# Side-chain changes in a minibinder against a grass dirigent protein

The target was a dirigent protein from the Pooideae grasses, possibly a single domain of it. Its binding site consisted of an exposed strand edge and the surrounding strands and loops. The binding effects described here, like the structures behind them, were computed and not measured.

Target sequence: MRLSMHDVFTGPGTTAVEVVNGTGPPLFGGEPPLRFGQVVVIDDALTKGADPASRPVGRAQGMYVFAAMHDPAVLSCMNVVLTAGPYSGSTFTVVGHDNIVEPLQELSVVGGTGRFRMATGYVLWRTASWQLHKNAVLDLDVFIHVHAYAHA

Starting binder, 70 residues: RRFIVNADGKIYRVEIIIDDDDDDVEIIILNDDGQIRDIVIMNDDDDVEEAIRRAFRMIGADDFEILEEL

This is the structural model for those sequences.
Amino acid sequence: MRLSMHDVFTGPGTTAVEVVNGTGPPLFGGEPPLRFGQVVVIDDALTKGADPASRPVGRAQGMYVFAAMHDPAVLSCMNVVLTAGPYSGSTFTVVGHDNIVEPLQELSVVGGTGRFRMATGYVLWRTASWQLHKNAVLDLDVFIHVHAYAHA
Amino acid sequence: RRFIVNADGKIYRVEIIIDDDDDDVEIIILNDDGQIRDIVIMNDDDDVEEAIRRAFRMIGADDFEILEEL
């Protein structure tokens, strides 16, 4: 399952909000710098394609936590809520370590609801485009395994 | 498309469903009595053999071989 995720930090259509200012050491440059202890809450659009006008398929709802004291790395935790396509009304949960300066990260699918009940899997997470403090477009390659139990 | 696969000495039937609208792939793994055992969902980047290989690795198979296409 390929998804594009649209983080918008500034302007009309902001989807990512800093709810905790980081008071720890600076981790990655800019004005202001990204800091240890910063928390960002997200409600990001998911599309089929990197263009923001691409077909909408759901939302990624969760947070980034700058929880590494000496690396520009976040704990990412989100629900992928599908609102279109064959899995509409189902969710899966993604949790993982994301070093924001690395070209590729791997996060875990730790479960889900509906079609994704008791699902496992992984997400290959790539930054497709990035403007610090403005926006990011993320390319998500999702690989999901669902067991067919007698009950399921 | 449908396949017969040997994985770790056991025979499986495999069905592949491609969603043309979303370019997503569903790999349905059936046991030998025709019951669904597993479903694996991925993108459409891999060819069919590589997609089946990935699906069997995700379900924990060490060895697999595509025996035939039905």
């Amino acid at each position: 399952m390929r998804l594009s995720m649209h983080d918008v930090f500034t302007g009309p259509g902001t989807t990512a909000v800093e709810v905790v200012n980081g008071t720890g050491p600076p981790l990655f440059g800019g004005e202001p710098p990204l800091r240890f202890g910063q928390v960002v809450v997200i409600d990001d659009a998911l599309t089929k394609g990197a263009d923001p006008a691409s077909r909408p398929v759901g939302r990624a709802q969760g947070m980034y936590v700058f929880a590494a004291m000496h690396d520009p790395a976040v704990l990412s935790c989100m629900n992928v809520v599908l609102t279109a396509g064959p899995y509409s009304g189902s969710t899966f949960t993604v949790v993982g370590h994301d070093n924001i300066v690395e070209p590729l990260q791997e996060l875990s699918v730790v479960g889900g609801t509906g079609r994704f009940r008791m699902a496992t899997g992984y997400v290959l997470w790539r930054t497709a485009s990035w403007q610090l403090h403005k926006n990011a477009v993320l390319d998500l390659d999702v690989f999901i395994h669902v067991h067919a139990y007698a009950h399921a | 498309r449908r396949f017969i696969v040997n994985a770790d000495g056991k025979i499986y039937r495999v069905e592949i469903i491609i969603d043309d609208d979303d370019d997503d792939v569903e790999i349905i793994i059936l046991n030998d009595d025709g019951q669904i055992r597993d479903i694996v969902i991925m993108n459409d980047d891999d060819d069919v053999e590589e997609a089946i290989r990935r699906a069997f690795r995700m379900i924990g198979a060490d060895d697999f071989e595509i025996l035939e296409e039905l």

In the starting model, the binder's fourth strand paired with the target backbone at Ile144, Val146 and Ala148. Its helix lay over target Tyr122, Phe143 and His145, and acidic binder residues met target Lys48, Arg55 and Arg115. Each trial altered the reference, meaning the best design so far, and was compared with it. Changes were carried forward only when they produced a new reference.

## Trial 1: Asp24 to Phe

Asp24, in the binder's third strand, lay against target Met1, hydrogen-bonded to the backbone of Arg2 and formed a salt bridge with Lys48. Replacing it with Phe was predicted to be very harmful. The ring reached target Leu3, Leu82 and Tyr87, but those polar bonds disappeared, as did the salt bridge from binder Asp22 to target Arg55. The new packing probably could not repay these losses.

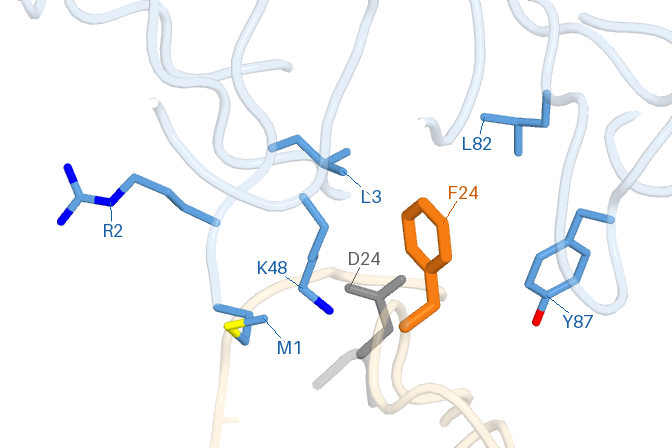
Asp24 to Phe, with the old side chain in gray, the new one in orange, and target residues including Met1, Arg2, Leu3, Lys48 and Tyr87 in blue. Dashes in these pictures mark polar contacts in a single prediction; the text counts only contacts that most of the models share.

## Trial 2: Asp23 to Asn

Binder Asp23, also in the third strand, had no lasting contact with the target. The change to Asn was predicted to be harmless. Asn made no contact either, so the charge here seemed to matter little.

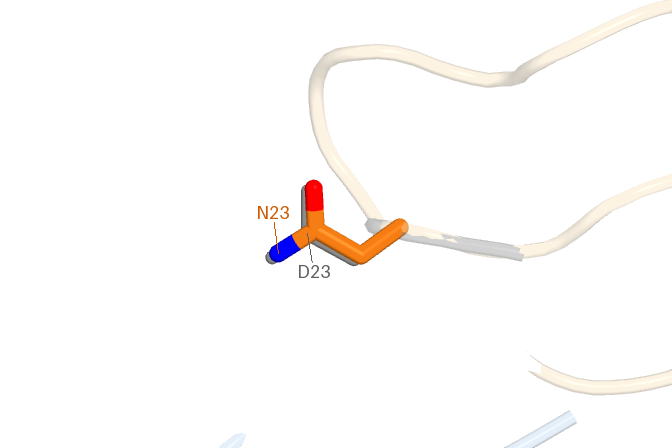
Asp23 to Asn, with no target residue near enough to draw.

## Trial 3: Asp38 to Glu and Ile41 to Leu

Both positions lay in the binder's fourth strand. Asp38 hydrogen-bonded to and rested on target His145, while Ile41 touched target Met1, Tyr87 and Phe116 and paired with the Ile144 backbone. By the model, the variant was far less likely to bind.

Glu38 kept the His145 contacts, but Leu41 lost Met1. The salt bridge from binder Glu26 to target Arg115 also went, along with a hydrogen bond from binder Arg54 to target Tyr122. Ile favors strands more than Leu does and may have fitted better, though neither change was tested alone.

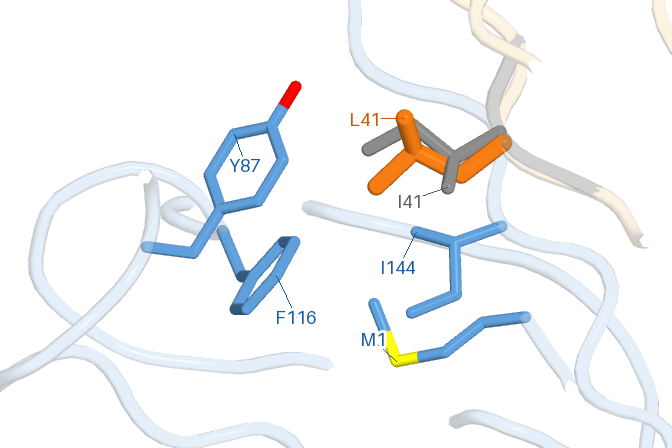
Ile41 to Leu beside target Met1, Tyr87, Phe116 and Ile144.

## Trial 4: Asp22 to Phe and Ile36 to Ser

Asp22, in a binder loop, touched target Lys48, made a backbone hydrogen bond to it and formed a salt bridge with Arg55. Ile36, in the fourth strand, rested on target Ala148. The pair was predicted to be helpful, and this design became the reference.

Phe22 kept the Lys48 contacts and spread across target Arg55, Val57, Ala84, Gly85 and Pro86. Ser36 touched target Tyr149, and binder Gln35 gained backbone pairing with target Ala150. Binder Asp24 lost its bond to target Arg2, and binder Arg54 its bond to target Tyr122. Covering a largely nonpolar patch plausibly outweighed an exposed salt bridge, but the longer strand pairing may also have contributed.

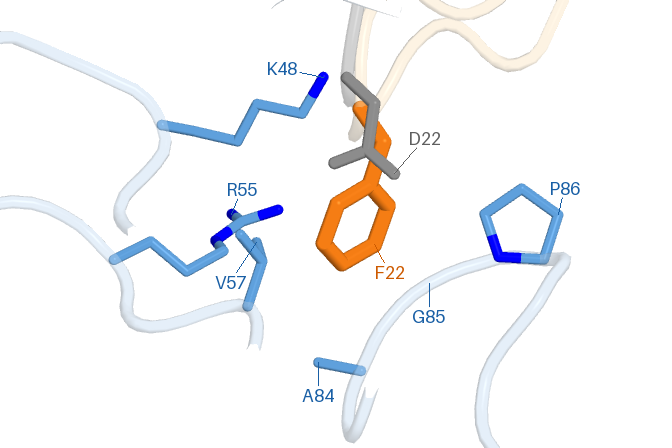
Asp22 to Phe among target Lys48, Arg55, Val57, Ala84, Gly85 and Pro86.

## Trial 5: Ile39 to Val

Binder Ile39, in the fourth strand, paired with target Val146 through its backbone. With Val, the model found binding about as likely as before. The pairing survived, presumably because both branched side chains suit a strand.

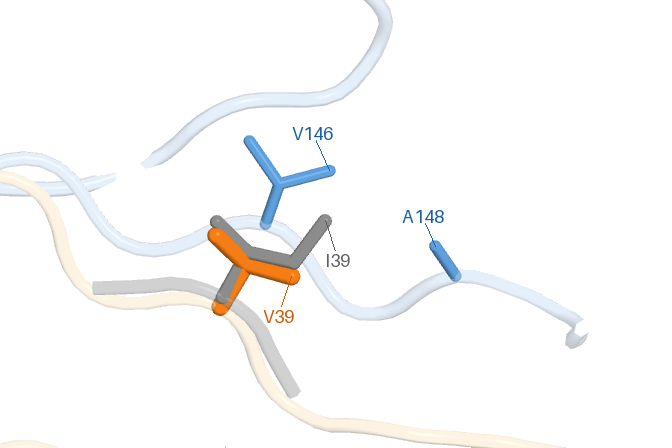
Ile39 to Val near target Val146 and Ala148.

## Trial 6: Asp19 to Met and Met42 to Trp

Asp19, in the binder's second strand, touched target Pro86. Met42, in the fourth, paired with the backbone of target Met1 and lay against Phe143. Together the changes were predicted to be very harmful. Both new residues kept those contacts, and binder Ile41 even gained packing, so the contacts did not explain the result. Trp may have been too bulky, but its effect was not isolated.

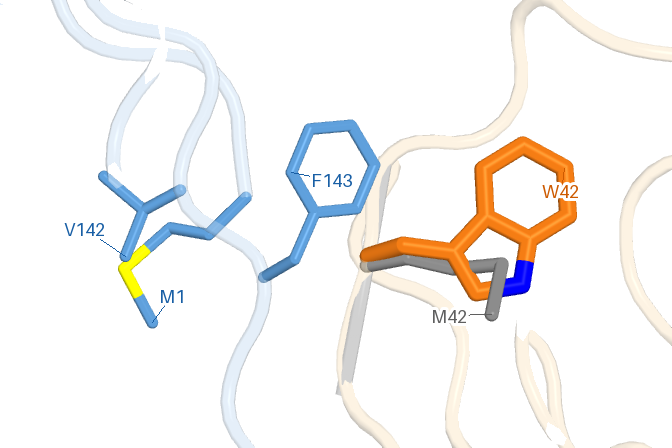
Met42 to Trp beside target Met1, Val142 and Phe143.

## Trial 7: Gln35 to Thr

Gln35, in a binder loop, made backbone hydrogen bonds with target Ala150. Thr left the predicted chance of binding essentially unchanged. It preserved the pairing, which probably depended little on the side chain. Binder Asp24 lost its salt bridge to target Lys48 at no evident cost.

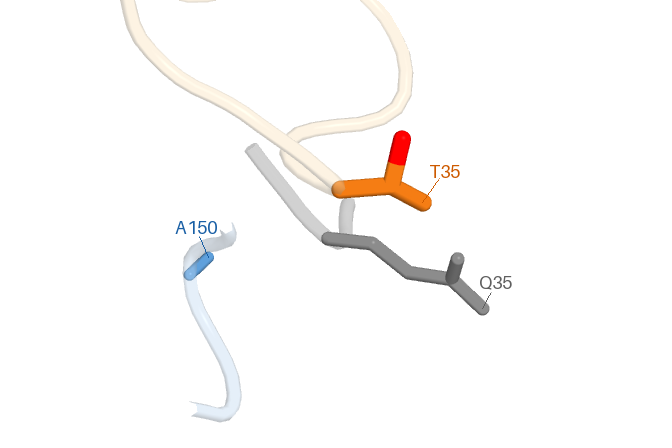
Gln35 to Thr next to target Ala150.

## Trial 8: Gln35 to Thr and Ile39 to Val

These binder residues paired with the backbone of target Ala150 and Val146, respectively. The combination was predicted to be harmless, like each change alone. Both pairings held, apparently leaving little to gain or lose.

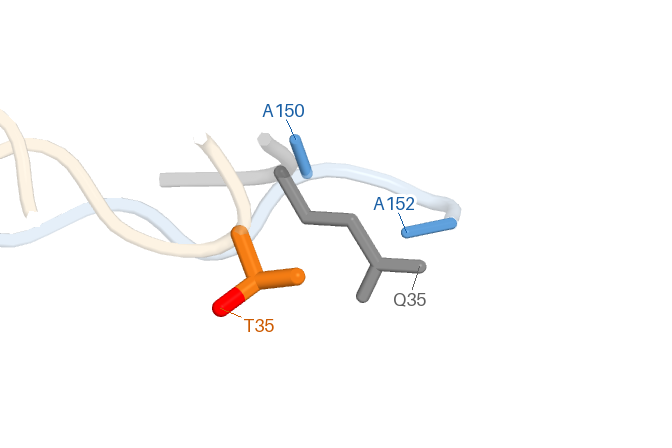
Gln35 to Thr near target Ala150 and Ala152.

## Trial 9: Asp24 to Phe

In the reference carrying Phe22 and Ser36, binder Asp24 formed a salt bridge with target Lys48 and touched Tyr87. This time the model judged Phe harmless.

The ring settled against target Met1, Pro86 and Tyr87. Binder Asp23 took over the Lys48 salt bridge, and binder Asp21 replaced Phe22 in the backbone bond to that lysine. This compensation may explain the contrast with trial 1. There was also less to lose, since the bonds from position 24 to target Arg2 and from position 22 to target Arg55 were already gone.

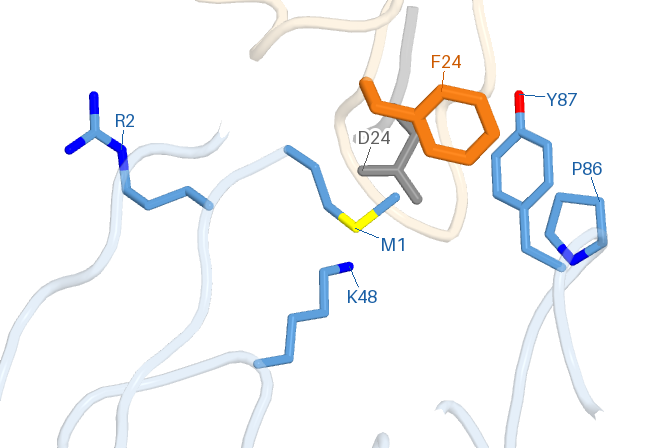
Asp24 to Phe with target Met1, Arg2, Lys48, Pro86 and Tyr87.

## Trial 10: Asn6 to Glu

Asn6, in the binder's first strand, did not engage the target. Glu made binding neither more nor less likely, by the model. It too stayed clear, so its charge probably had no partner to attract or repel.

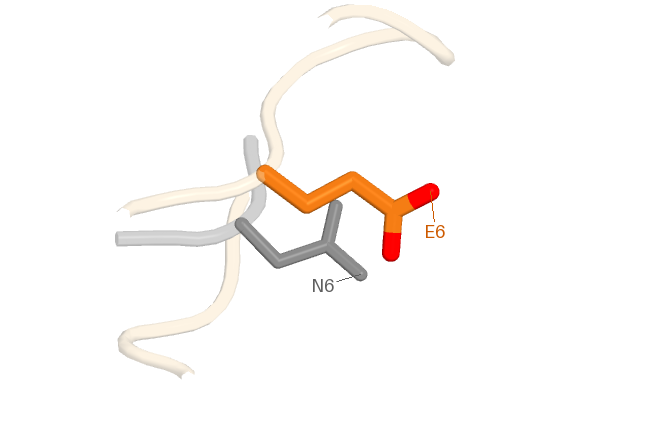
Asn6 to Glu, with no target residue in drawing range.

## Trial 11: Asp23 to Asn and Ile39 to Val

Binder Asp23 lacked a regular target partner, while Ile39 paired with the backbone of target Val146. The predicted effect was negligible. Asn23 remained free and Val39 remained paired. Binder Asn43 lost its hydrogen bond to target Asp141, which suggested that bond was dispensable.

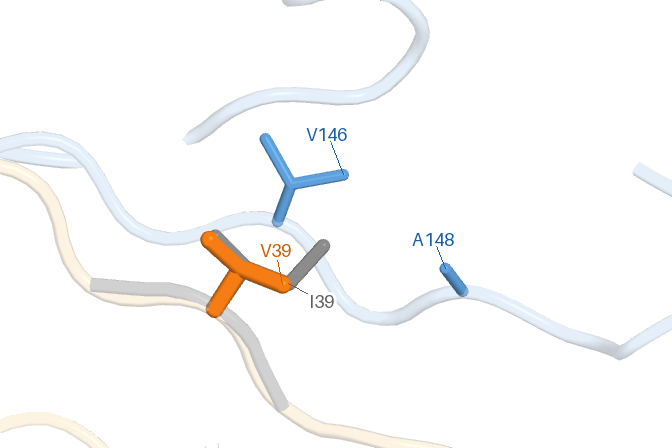
Ile39 to Val alongside target Val146 and Ala148.

## Trial 12: Asp20 to Tyr

Asp20 sat in a binder loop without any persistent target contact. Tyr was predicted to be harmless. Although close in sequence to Phe22, this ring found no target surface to cover, which likely explained the lack of benefit.

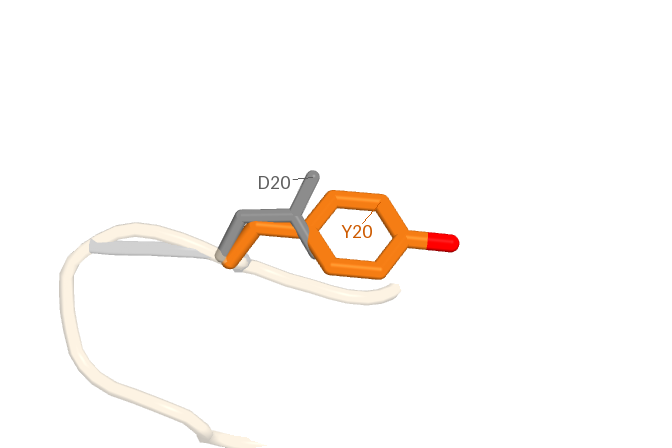
Asp20 to Tyr, with no target residue close enough to show.

## Trial 13: Glu26 to Asp and Arg37 to Tyr

Glu26, in the binder's third strand, hydrogen-bonded to target Tyr87 and formed a salt bridge with Arg115. Arg37, in the fourth, paired with the backbone of target Ala148. The model made this variant less likely to bind.

The binder shifted on the target. Asp26 kept both partners, but Tyr37 lost the Ala148 pairing and only grazed target His145. Binder Gln35 also parted from target Ala150, and binder Asp38 left target His145 for Arg115 and Val146. Disturbed strand pairing was the likely cost, and either change could have caused it.

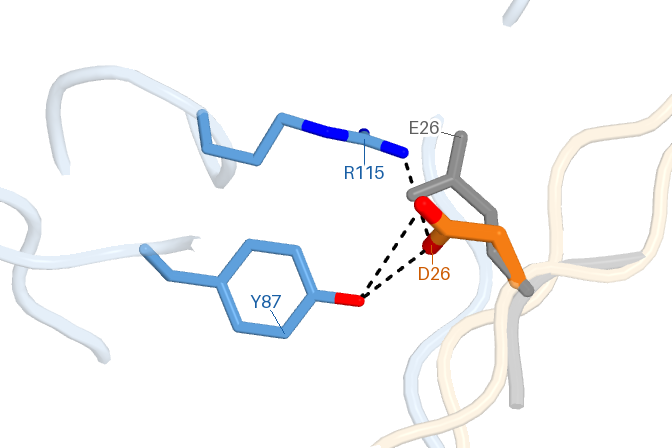
Glu26 to Asp facing target Tyr87 and Arg115.

## Trial 14: Asp38 to Ser

Binder Asp38 now touched and hydrogen-bonded to target His145 and His147. Shortening it to Ser was predicted to be harmless. Ser retained only the hydrogen bond to His145, so a small polar group seemed sufficient, even without a charge.

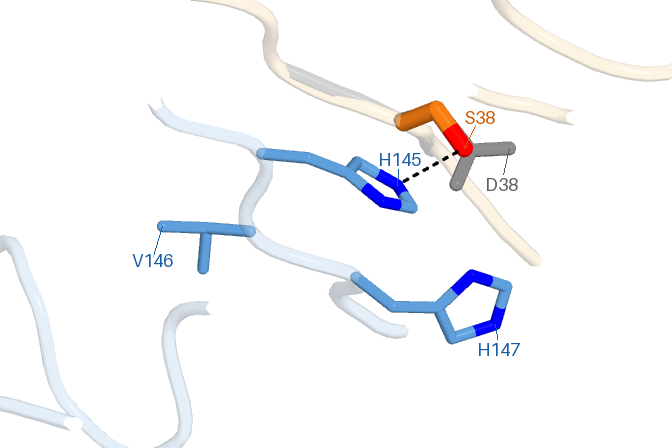
Asp38 to Ser beside target His145, Val146 and His147.

## Trial 15: Arg54 to Ile

Arg54, in the binder's helix, lay against target Phe143. With Ile the design was more likely to bind, by the model, and it became the reference.

Ile54 kept the Phe143 contact. Elsewhere, binder Glu26 gained packing on target Tyr87 and binder Val40 on target His145, while some contacts with target Lys48 and Arg55 lapsed. A compact nonpolar side chain probably suited the aromatic surface better than a flexible, charged one that no longer bonded to target Tyr122.

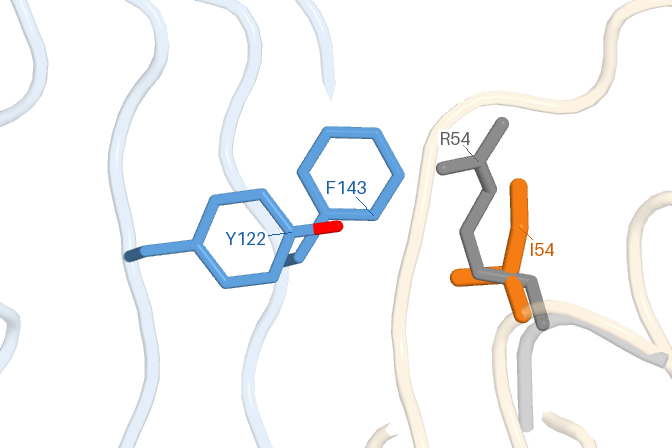
Arg54 to Ile near target Tyr122 and Phe143.

## Trial 16: Asp23 to Asn and Gln35 to Thr

Binder Asp23 still had no regular partner, and Gln35 paired with the backbone of target Ala150. The model rated the pair harmless. Contacts stayed the same, consistent with neither side chain carrying the interface.

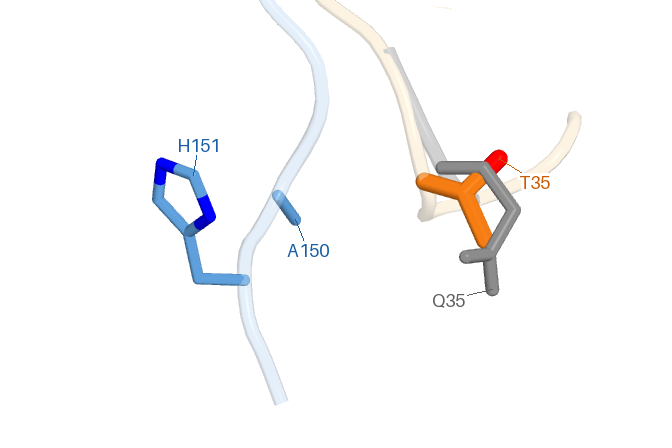
Gln35 to Thr near target Ala150 and His151.

## Trial 17: Asp20 to Tyr and Gln35 to Thr

Binder Asp20 made no lasting target contact, while Gln35 held the backbone of target Ala150. Binding was about as likely as for the reference, by the model. Tyr20 again found no partner and Thr35 kept the pairing, so the interface presumably gained nothing.

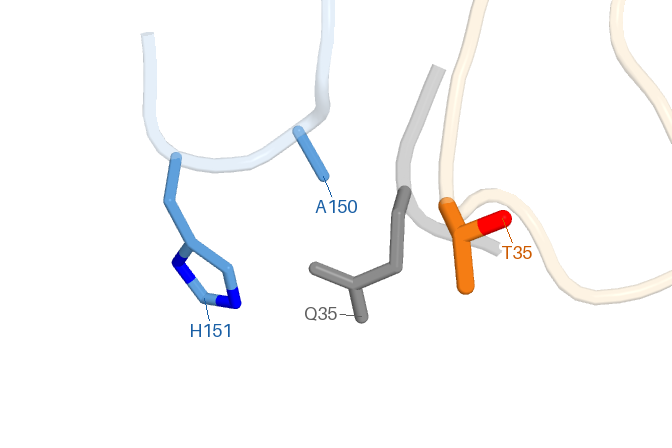
Gln35 to Thr beside target Ala150 and His151.

## Trial 18: Asn31 to Glu and Met42 to Thr

Asn31, in a binder loop, only brushed target His147. Met42 paired with the backbone of target Met1 and touched Phe143. These changes were predicted to be harmful.

Glu31 lost the faint contact, while Thr42 kept both partners. Packing elsewhere against target Met1, Tyr87 and His147 was lost, although contacts with Lys48 and Arg55 returned. Together with trial 6, this hinted that flexible Met fitted position 42 better than bulky Trp or short Thr, but both trials included a second change.

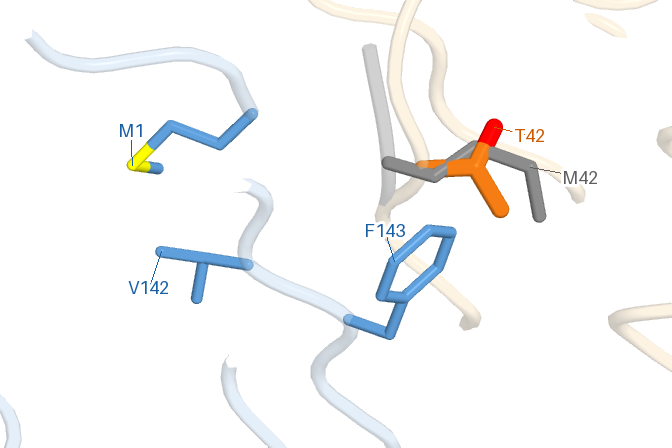
Met42 to Thr with target Met1, Val142 and Phe143.

## Trial 19: Asp19 to Leu and Arg37 to Leu

Binder Asp19 touched target Pro86, and Arg37 paired with the backbone of target Ala148. The double Leu variant was less likely to bind, by the model.

Leu19 reached target Tyr87 as well as Pro86, and Leu37 kept the pairing. Binder Asp24 lost target Tyr87 and binder Ser36 lost target His147, while contacts with target Lys48 and Arg55 returned. These mixed shifts offered no clear explanation, and neither change could be singled out.

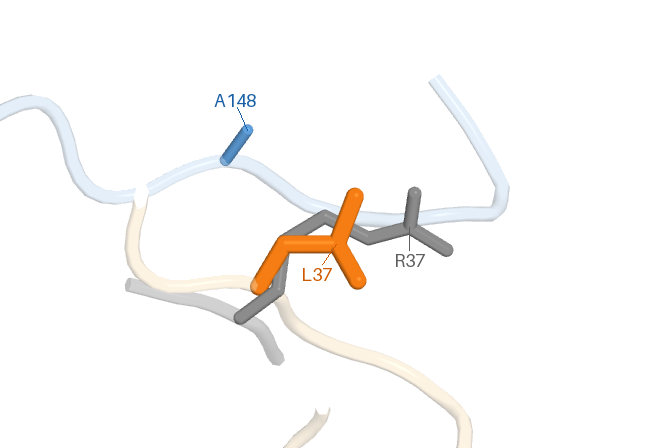
Arg37 to Leu next to target Ala148.

## The final design

The best design came from trial 15 and carried Asp22 to Phe, Ile36 to Ser and Arg54 to Ile. By the model, it was far more likely to bind than the starting design, and its interface was predicted with confidence.

Final sequence: RRFIVNADGKIYRVEIIIDDDFDDVEIIILNDDGQSRDIVIMNDDDDVEEAIRIAFRMIGADDFEILEEL

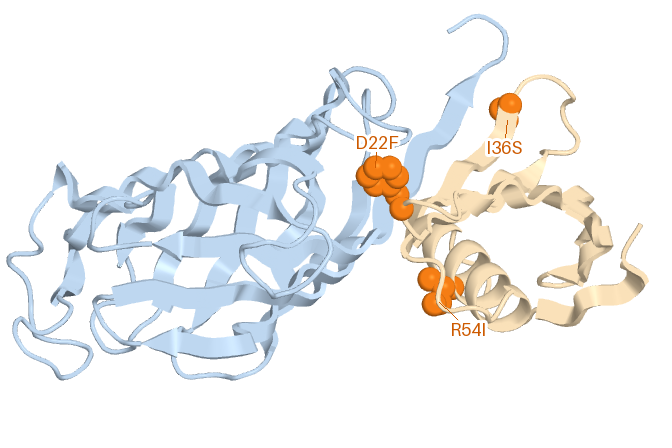
The final complex, with the target in pale blue, the binder in pale orange and the side chains that differ from the start as orange spheres.

## What the target wanted from a binder

The predictions favored an extended strand pairing, with binder positions 35, 37, 39, 41 and 42 bonded to the backbone of target Ala150, Ala148, Val146, Ile144 and Met1. Along it, position 35 accepted Gln or Thr, position 39 accepted Ile or Val, and Asp or Ser at 38 sufficed for target His145. Ile41 lay against target Tyr87 and Phe116, and binder Glu26 supplied an acid for target Arg115.

Beside that strand, the predictions favored nonpolar side chains on nonpolar target surfaces. The clearest case was binder Ile54 on target Phe143, where binder Met42 and Met58 also rested. Binder Phe22 over target Val57 and Ala84 to Pro86 was favored too, though only tested together with Ser36.

The predictions argued against shortening the strand pairing, or removing the acid at binder position 24 while it anchored polar bonds that no neighbor took over. Variants that replaced binder Ile41, Met42 or Glu26, or put Met or Leu at 19 or Tyr or Leu at 37, all fared worse, though always with a second change present. Changes at binder positions 6, 20 and 23, which lacked regular target contacts, brought no predicted gain.